Side-chain substitutions in a nanobody designed against ferrous iron transport protein A

The site on ferrous iron transport protein A from Prosthecochloris posed the problem of binding a largely polar surface. Its strands and loops mixed threonines and charged side chains with a glycine, a proline and little bulky hydrophobic material, so a binder had to compete with water for most of its contacts. All structures and binding effects described here were predicted by computation, and none was measured.

Target sequence: MKLLSTLCNGETGIISQFIPPHKPIQAYGKQARARHRLTAQRMRENGFTEGEKITMLQNEGAGPLVIRINTRQTVLVRSVAEQIVVQSPDKTGNRR

Starting nanobody: EVQLVESGGGLVQAGGSLRLSCVASGISLGDQLMAWYRQPPGNERDWVATIINDLTFYADSVKGRFTVSRDNAKNTLYLQMNSLEPEDTATYYCWDDDDDIWGQGTLVTVSS

Computed backbone of the complex, before any changes:
């Protein structure tokens, strides 16, 4: 499990979950779950869905990223990539 | 039906070279995103190299030693492995992004 912002150039990750952009000091339980659901909804509205594959094309460690998603290239703000959790394509979490 | 079949693995001494092949059937490799992964004994699969059109990318541990390429006329993806080290011992798999399929793997053993 790692953040999209940490992928090496050419490395592929599968979106597994999203992290809220700011951690309130006192967010617990229901508030934390609500912030996670809202974050996931906003990511879907911007074209990011759990289970999608993303390949890093350009990551210099700072500044914006270039990614490949759904066979298209797009520029991504690094702060958004820091909200996206990915897994390796061959993580055996899927049932056959 | 879509299949990927790796070949070219074997036993090789440290410092040696080996070329792996991945032959595709049921699809045209064309400009698809293809990758090589490897699974060391007792470990998870690790990414090795990716090819997209004419662009190639490598994991740091193999950069400068491995070269990924494809021959569209033969519908084959290659991995040229030079300066092999015992740490390169693994089963090597090719992967096709569009169809999300893997080959069966080919074992590479590097002896000291």
């Amino acid at each position: 499990m790692k953040l999209l912002s940490t992928l090496c150039n050419g490395e592929t990750g599968i979106i597994s979950q999203f992290i809220p952009p700011h951690k309130p000091i006192q967010a617990y339980g229901k508030q934390a779950r609500a912030r996670h659901r809202l974050t996931a909804q906003r990511m879907r509205e911007n074209g990011f869905t759990e289970g999608e594959k993303i390949t890093m094309l350009q990551n210099e460690g700072a500044g914006p990223l270039v990614i490949r998603i759904n066979t298209r290239q797009t520029v991504l703000v690094r702060s958004v990539a820091e909200q996206i959790v990915v897994q390796s394509p061959d993580k055996t979490g899927n049932r056959r | 039906e879509v299949q990927l079949v790796e070949s070219g693995g074997g036993l090789v001494q440290a410092g040696g070279s080996l070329r792996l092949s991945c032959v595709a059937s049921g699809i045209s490799l064309g400009d698809q995103l293809m990758a090589w992964y490897r699974q060391p004994p007792g470990n998870e699969r690790d990414w090795v190299a990716t090819i997209i059109n004419d662009l190639t990318f490598y994991a740091d541990s193999v950069k400068g030693r491995f070269t990924v390429s494809r021959d569209n006329a033969k519908n084959t993806l290659y991995l040229q492995m030079n300066s092999l080290e015992p740490e390169d011992t693994a089963t090597y798999y090719c992967w096709d992004d569009d169809d999300d399929i893997w080959g069966q793997g080919t074992l590479v053993t590097v002896s000291s």

Residues were numbered sequentially along each chain, without an antibody numbering scheme. Each candidate was made from and compared with the template, meaning the best design up to that point.

(1) Mutation of W to L at position 95, in the binder's CDR3, gave much lower predicted affinity. The tryptophan had rested against target T12, K53 and P89, whereas the leucine candidate could not be placed reliably on the target. A broad indole ring could probably span these residues in a way that a smaller aliphatic group could not.

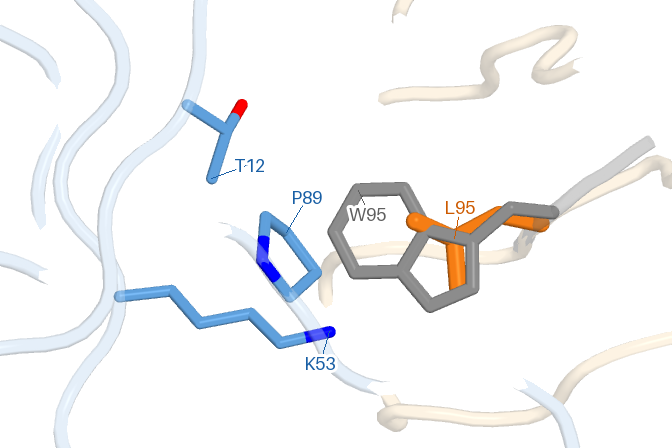
W to L at binder position 95, with the old side chain in gray, the new one in orange and target T12, K53 and P89 in blue. Here and below, any dashes link polar atoms that lie close in one sampled model; the text follows the consensus of the predictions, so the two can differ.

(2) With W to I at position 95, computed binding went down. No dependable binding geometry emerged to replace the ring's contacts with target T12, K53 and P89. Together with the leucine result, this suggested that hydrophobicity alone was insufficient and that size or flatness mattered. The template kept W95.

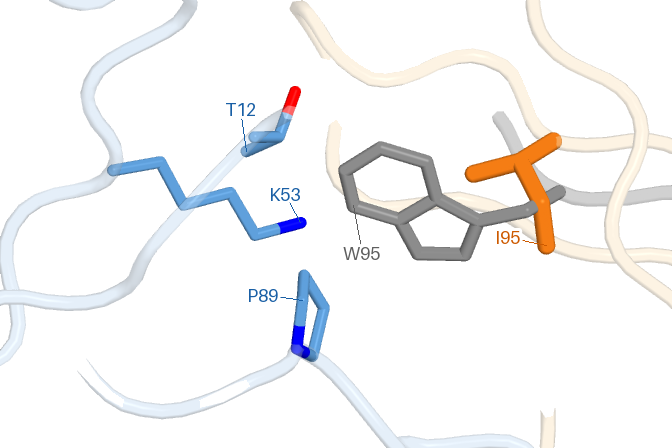
W to I at binder position 95, beside target T12, K53 and P89.

(3) Changing L to R at position 33, in CDR1, sent computed binding sharply down. The leucine had lain against target T55 and R68, and the arginine candidate had no well-defined position on the target. A long, positively charged side chain may have been both crowded there and repelled by target R68.

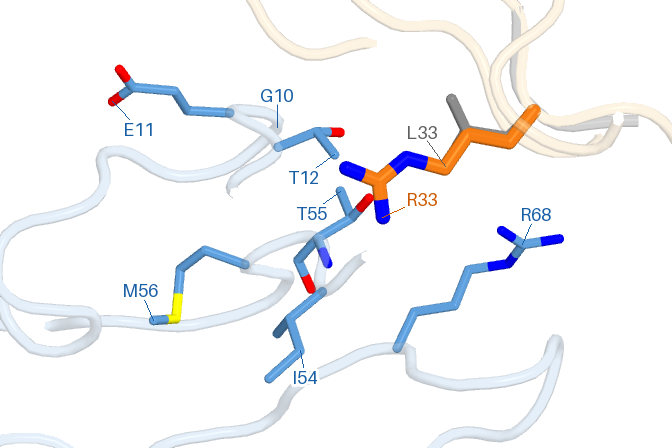
L to R at binder position 33, overlaid on the template's pose, with nearby target residues including T12, T55 and R68.

(4) Predicted affinity was essentially unchanged by F to Y at position 57, in CDR2. Tyrosine covered target N9 and G10 just as phenylalanine had. The shared ring appeared to supply the useful contact, with the hydroxyl adding little, and F57 was retained.

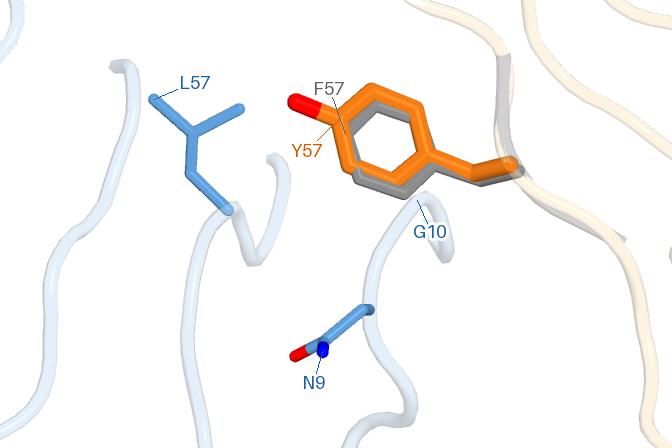
F to Y at binder position 57, near target N9, G10 and L57.

(5) The candidate carrying L to I at position 33 had much lower predicted affinity. Leucine's contacts with target T55 and R68 gave way to an uncertain arrangement of the two proteins. Because these isomers match in size and lack charge, the likely difficulty was shape: isoleucine branches at the beta carbon, close to the backbone.

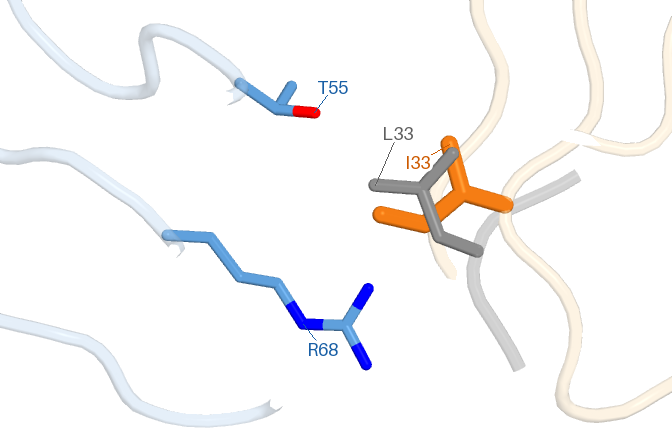
L to I at binder position 33, with target T55 and R68.

(6) Computed binding went down after mutation of F to W at position 57. The tryptophan maintained contact with target N9 and G10 and also reached target L57, so the contacts alone did not explain the decline. The larger ring may have fitted less comfortably despite touching more of the surface.

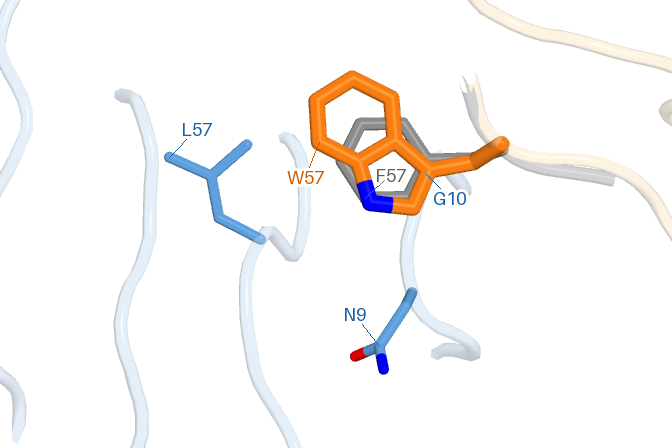
F to W at binder position 57, alongside target N9, G10 and L57.

(7) Mutation of D to E at position 100, in CDR3, left computed binding about level. The aspartate had only grazed target K53, while the longer glutamate lay against it and formed a salt bridge. Such an ion pair may barely repay the cost of shedding water and ordering flexible side chains. The mutation was not kept.

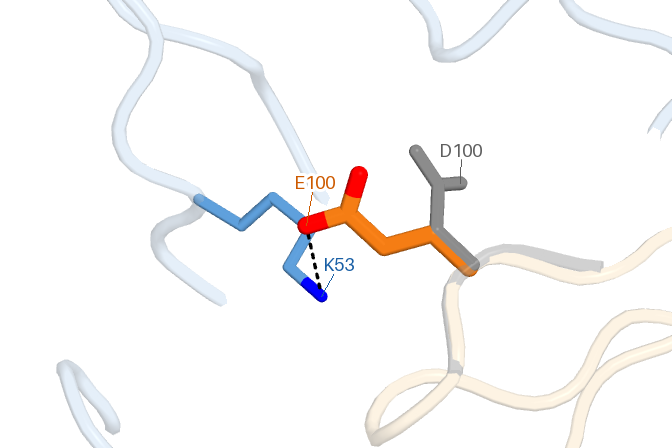
D to E at binder position 100, with target K53.

(8) With D to L at position 97, in CDR3, predicted affinity was higher, and this candidate became the template. The aspartate had formed salt bridges with target K53 and R68 and a backbone hydrogen bond to K53. Leucine instead nestled against target T12 and K53. Elsewhere, binder I52 gained contact with target R68, while binder R45 and W102 lost their packing against target D90. Covering the threonine methyl group and the hydrocarbon stem of the lysine was plausibly worth more than the charge pairing it replaced.

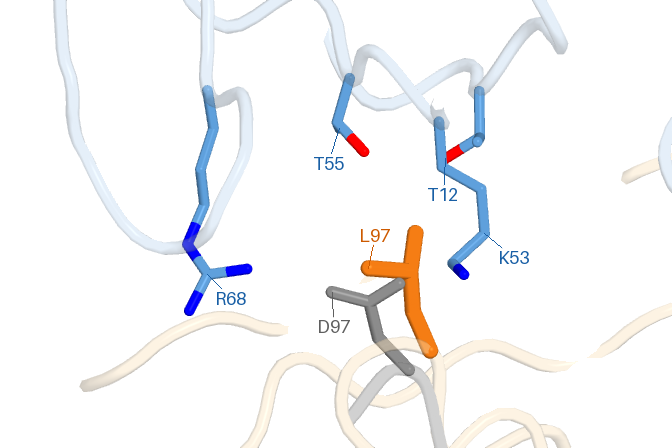
D to L at binder position 97, among target T12, K53, T55 and R68.

(9) Changing F to V at position 57 made predicted affinity far lower. Without the ring that had covered target N9 and G10, the complex could not be modelled with confidence. Glycine leaves its backbone open to a flat aromatic face, which the short, branched valine presumably could not imitate.

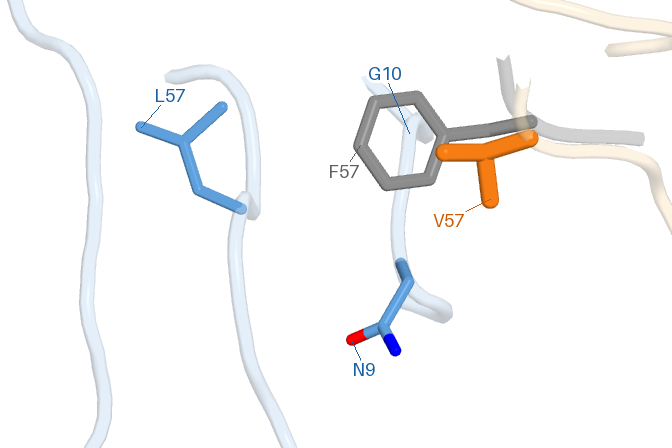
F to V at binder position 57, near target N9, G10 and L57.

(10) Computed binding went up with L to P at position 33, and the mutation was carried forward. Leucine had touched target T55 and R68, whereas proline kept only R68. Binder L97 gained a backbone hydrogen bond to target K53, and binder I52 lost its packing against target R68. Proline restricts the backbone and may have adjusted how the loops sat in this template, although its own contacts offered no clear explanation.

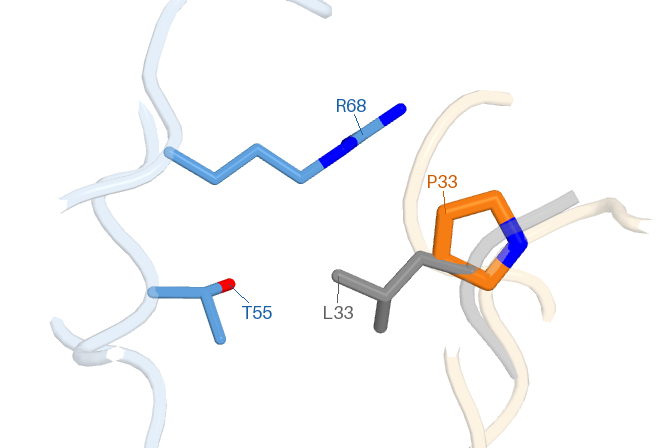
L to P at binder position 33, beside target T55 and R68.

(11) For L to I at position 97, predicted affinity was much lower. The template's leucine had made a backbone hydrogen bond to target K53, but no reliable placement was found with isoleucine. Aspartate and leucine both branch farther from the main chain, so beta branching may have hindered the close approach of this loop.

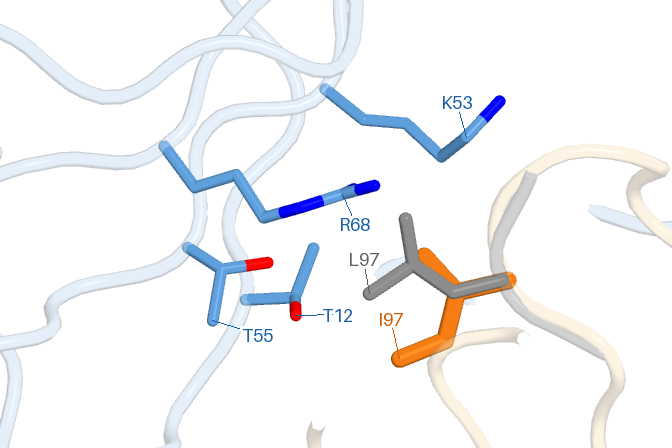
L to I at binder position 97, superimposed on the template's pose with target T12, K53, T55 and R68.

(12) Mutation of F to W at position 57, now in the template containing L97 and P33, drove computed binding far down. Phenylalanine had still lain over target N9 and G10, while the tryptophan candidate lacked a convincing bound arrangement. Tryptophan was thus disfavored in both backgrounds, consistent with a limit on ring size.

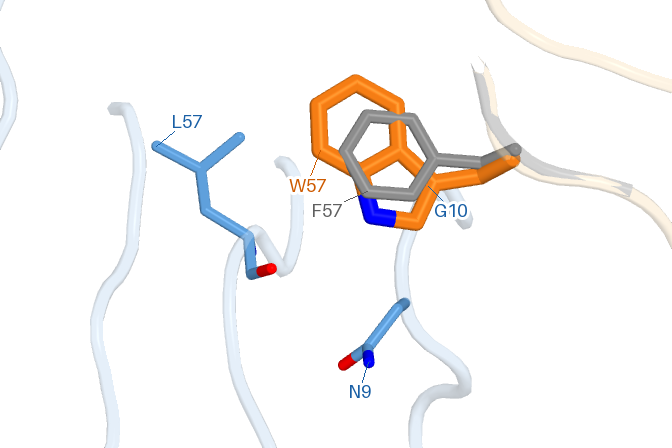
F to W at binder position 57, overlaid on the template's pose with target N9, G10 and L57.

(13) Changing S to T at position 28, in CDR1, made no appreciable difference to predicted affinity. Neither residue was in sustained contact with the target, so the extra methyl group probably had nothing to engage. The template was unchanged.

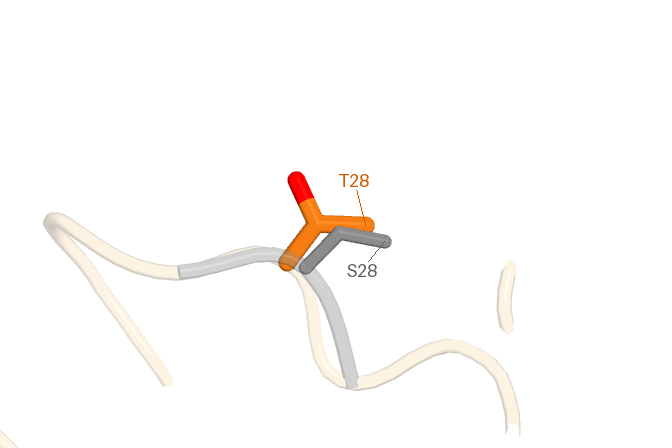
S to T at binder position 28, with no target residue near enough to be drawn.

(14) Computed binding went steeply down with D to G at position 98, in CDR3. The aspartate had formed a salt bridge with target R68, and the glycine candidate's placement was uncertain. Loss of that ion pair, greater loop flexibility or both could have been responsible, and this mutation did not separate them.

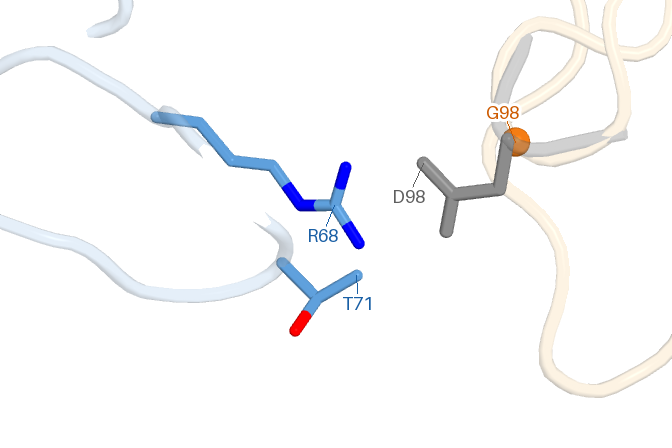
D to G at binder position 98, laid onto the template's pose near target R68 and T71.

(15) The candidate with G to S at position 30, in CDR1, had about the same predicted affinity as the template. The position made no lasting contact with the target before or after, and the loop apparently accommodated a small side chain. Glycine was retained.

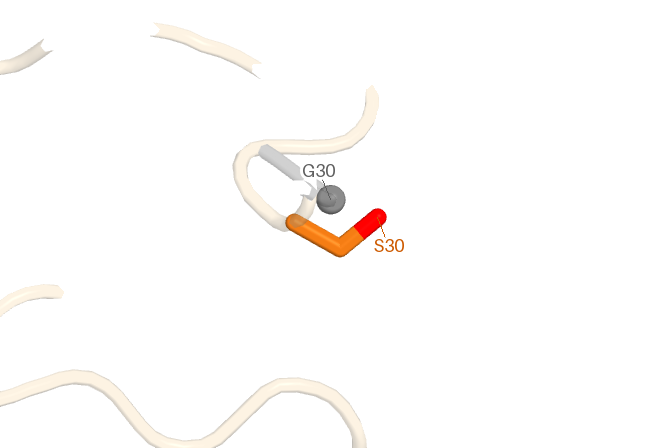
G to S at binder position 30, where no target residue lay close enough to show.

(16) Mutation of L to R at position 55, in CDR2, gave higher predicted affinity and was adopted into the template. The leucine had no consistent partner on the target, whereas arginine formed a hydrogen bond to the backbone of target L57. Its length and donor groups probably let it reach a main-chain carbonyl, extending the interface from a previously idle position.

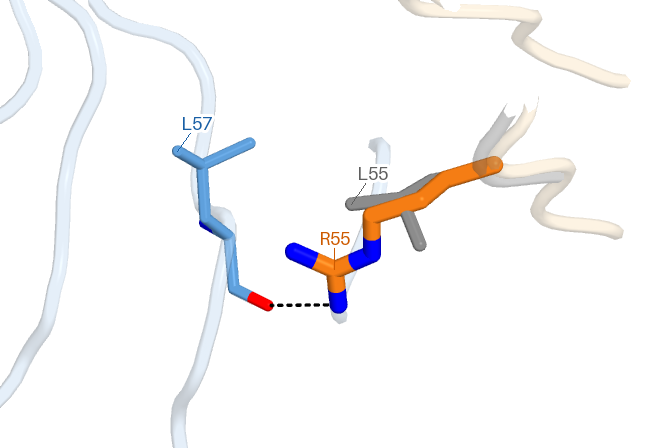
L to R at binder position 55, with target L57.

(17) Computed binding held roughly steady after I to L at position 52, in CDR2. Isoleucine had only brushed target T55, L57 and R68. Leucine settled against R68, and binder L97 gained packing against target T12 and K53. These added contacts brought no evident benefit, and the template kept I52.

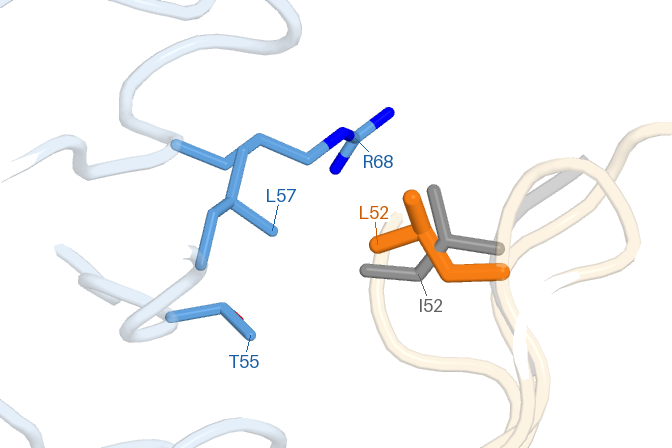
I to L at binder position 52, near target T55, L57 and R68.

(18) With Q to N at position 32, in CDR1, predicted affinity scarcely moved. Neither amide engaged the target persistently, which probably explained why shortening the side chain mattered so little. The mutation was not carried forward.

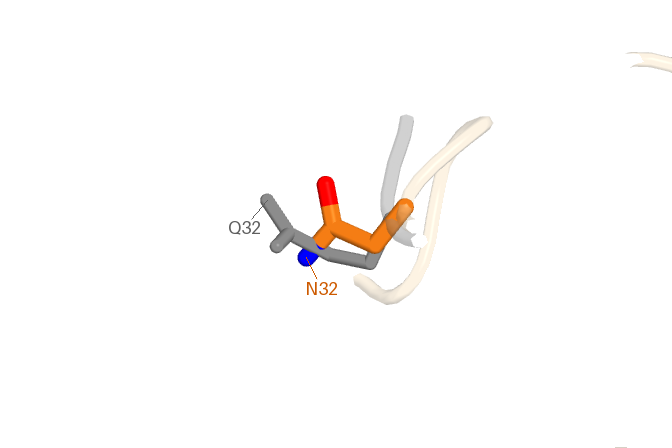
Q to N at binder position 32, with no target residue within drawing range.

(19) Reverting P to L at position 33 left predicted affinity about the same, so proline stayed. Leucine restored contact with target T55 alongside R68, while binder L97 exchanged its backbone hydrogen bond to target K53 for packing against target T12 and K53. The two arrangements appeared comparable once binder R55 was present, suggesting that proline's earlier advantage depended on the surrounding sequence.

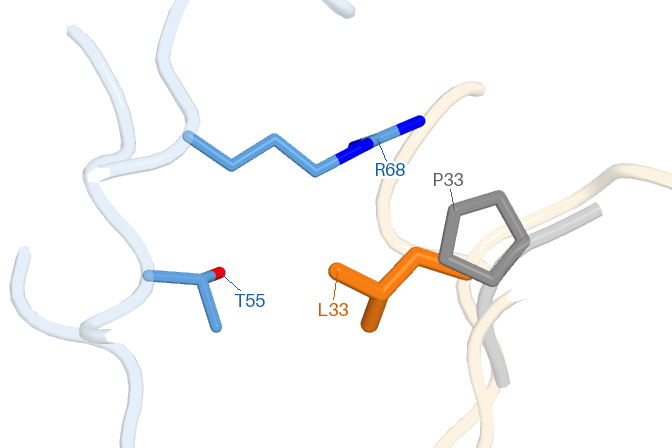
P to L at binder position 33, beside target T55 and R68.

The best design overall was candidate 16, which combined D to L at position 97, L to P at position 33 and L to R at position 55. Its predicted affinity was much higher than that of the starting nanobody, and its interface was modelled with moderate confidence.

Final nanobody: EVQLVESGGGLVQAGGSLRLSCVASGISLGDQPMAWYRQPPGNERDWVATIINDRTFYADSVKGRFTVSRDNAKNTLYLQMNSLEPEDTATYYCWDLDDDIWGQGTLVTVSS

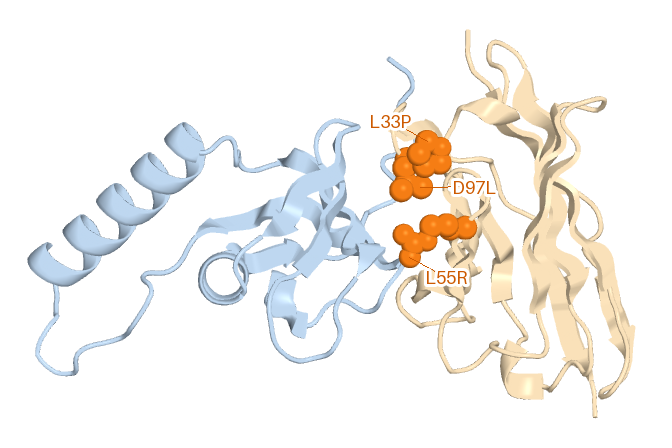
The whole final complex, with the target in pale blue, the binder in pale orange and the side chains that differed from the start as orange spheres.

Taken together, the predictions favored a binder that laid aromatic rings on the small nonpolar patches and accessible backbone of this polar site. Binder position 95 was best served by tryptophan, spanning target T12, K53 and P89, and position 57 by phenylalanine or tyrosine over target N9 and G10. Around them, binder Y37 and W102 met target P89, binder R45 lay against target D90, and binder W47 and T50 hydrogen-bonded to the backbone of target G10. These supporting positions were never varied, so their preferences remained unknown.

Near the target's basic residues, the predictions favored leucine at binder position 97 beside target K53, aspartate at 98 paired with target R68, and proline or leucine at 33 against that same arginine. They also favored arginine at binder position 55, reaching the target backbone, while conservative mutations at binder positions 28, 30, 32, 52 and 100 made little difference. The binder changes to avoid, as computed, were smaller aliphatic residues at 95, valine or tryptophan at 57, beta-branched isoleucine at 33 or 97, arginine at 33 and glycine at 98.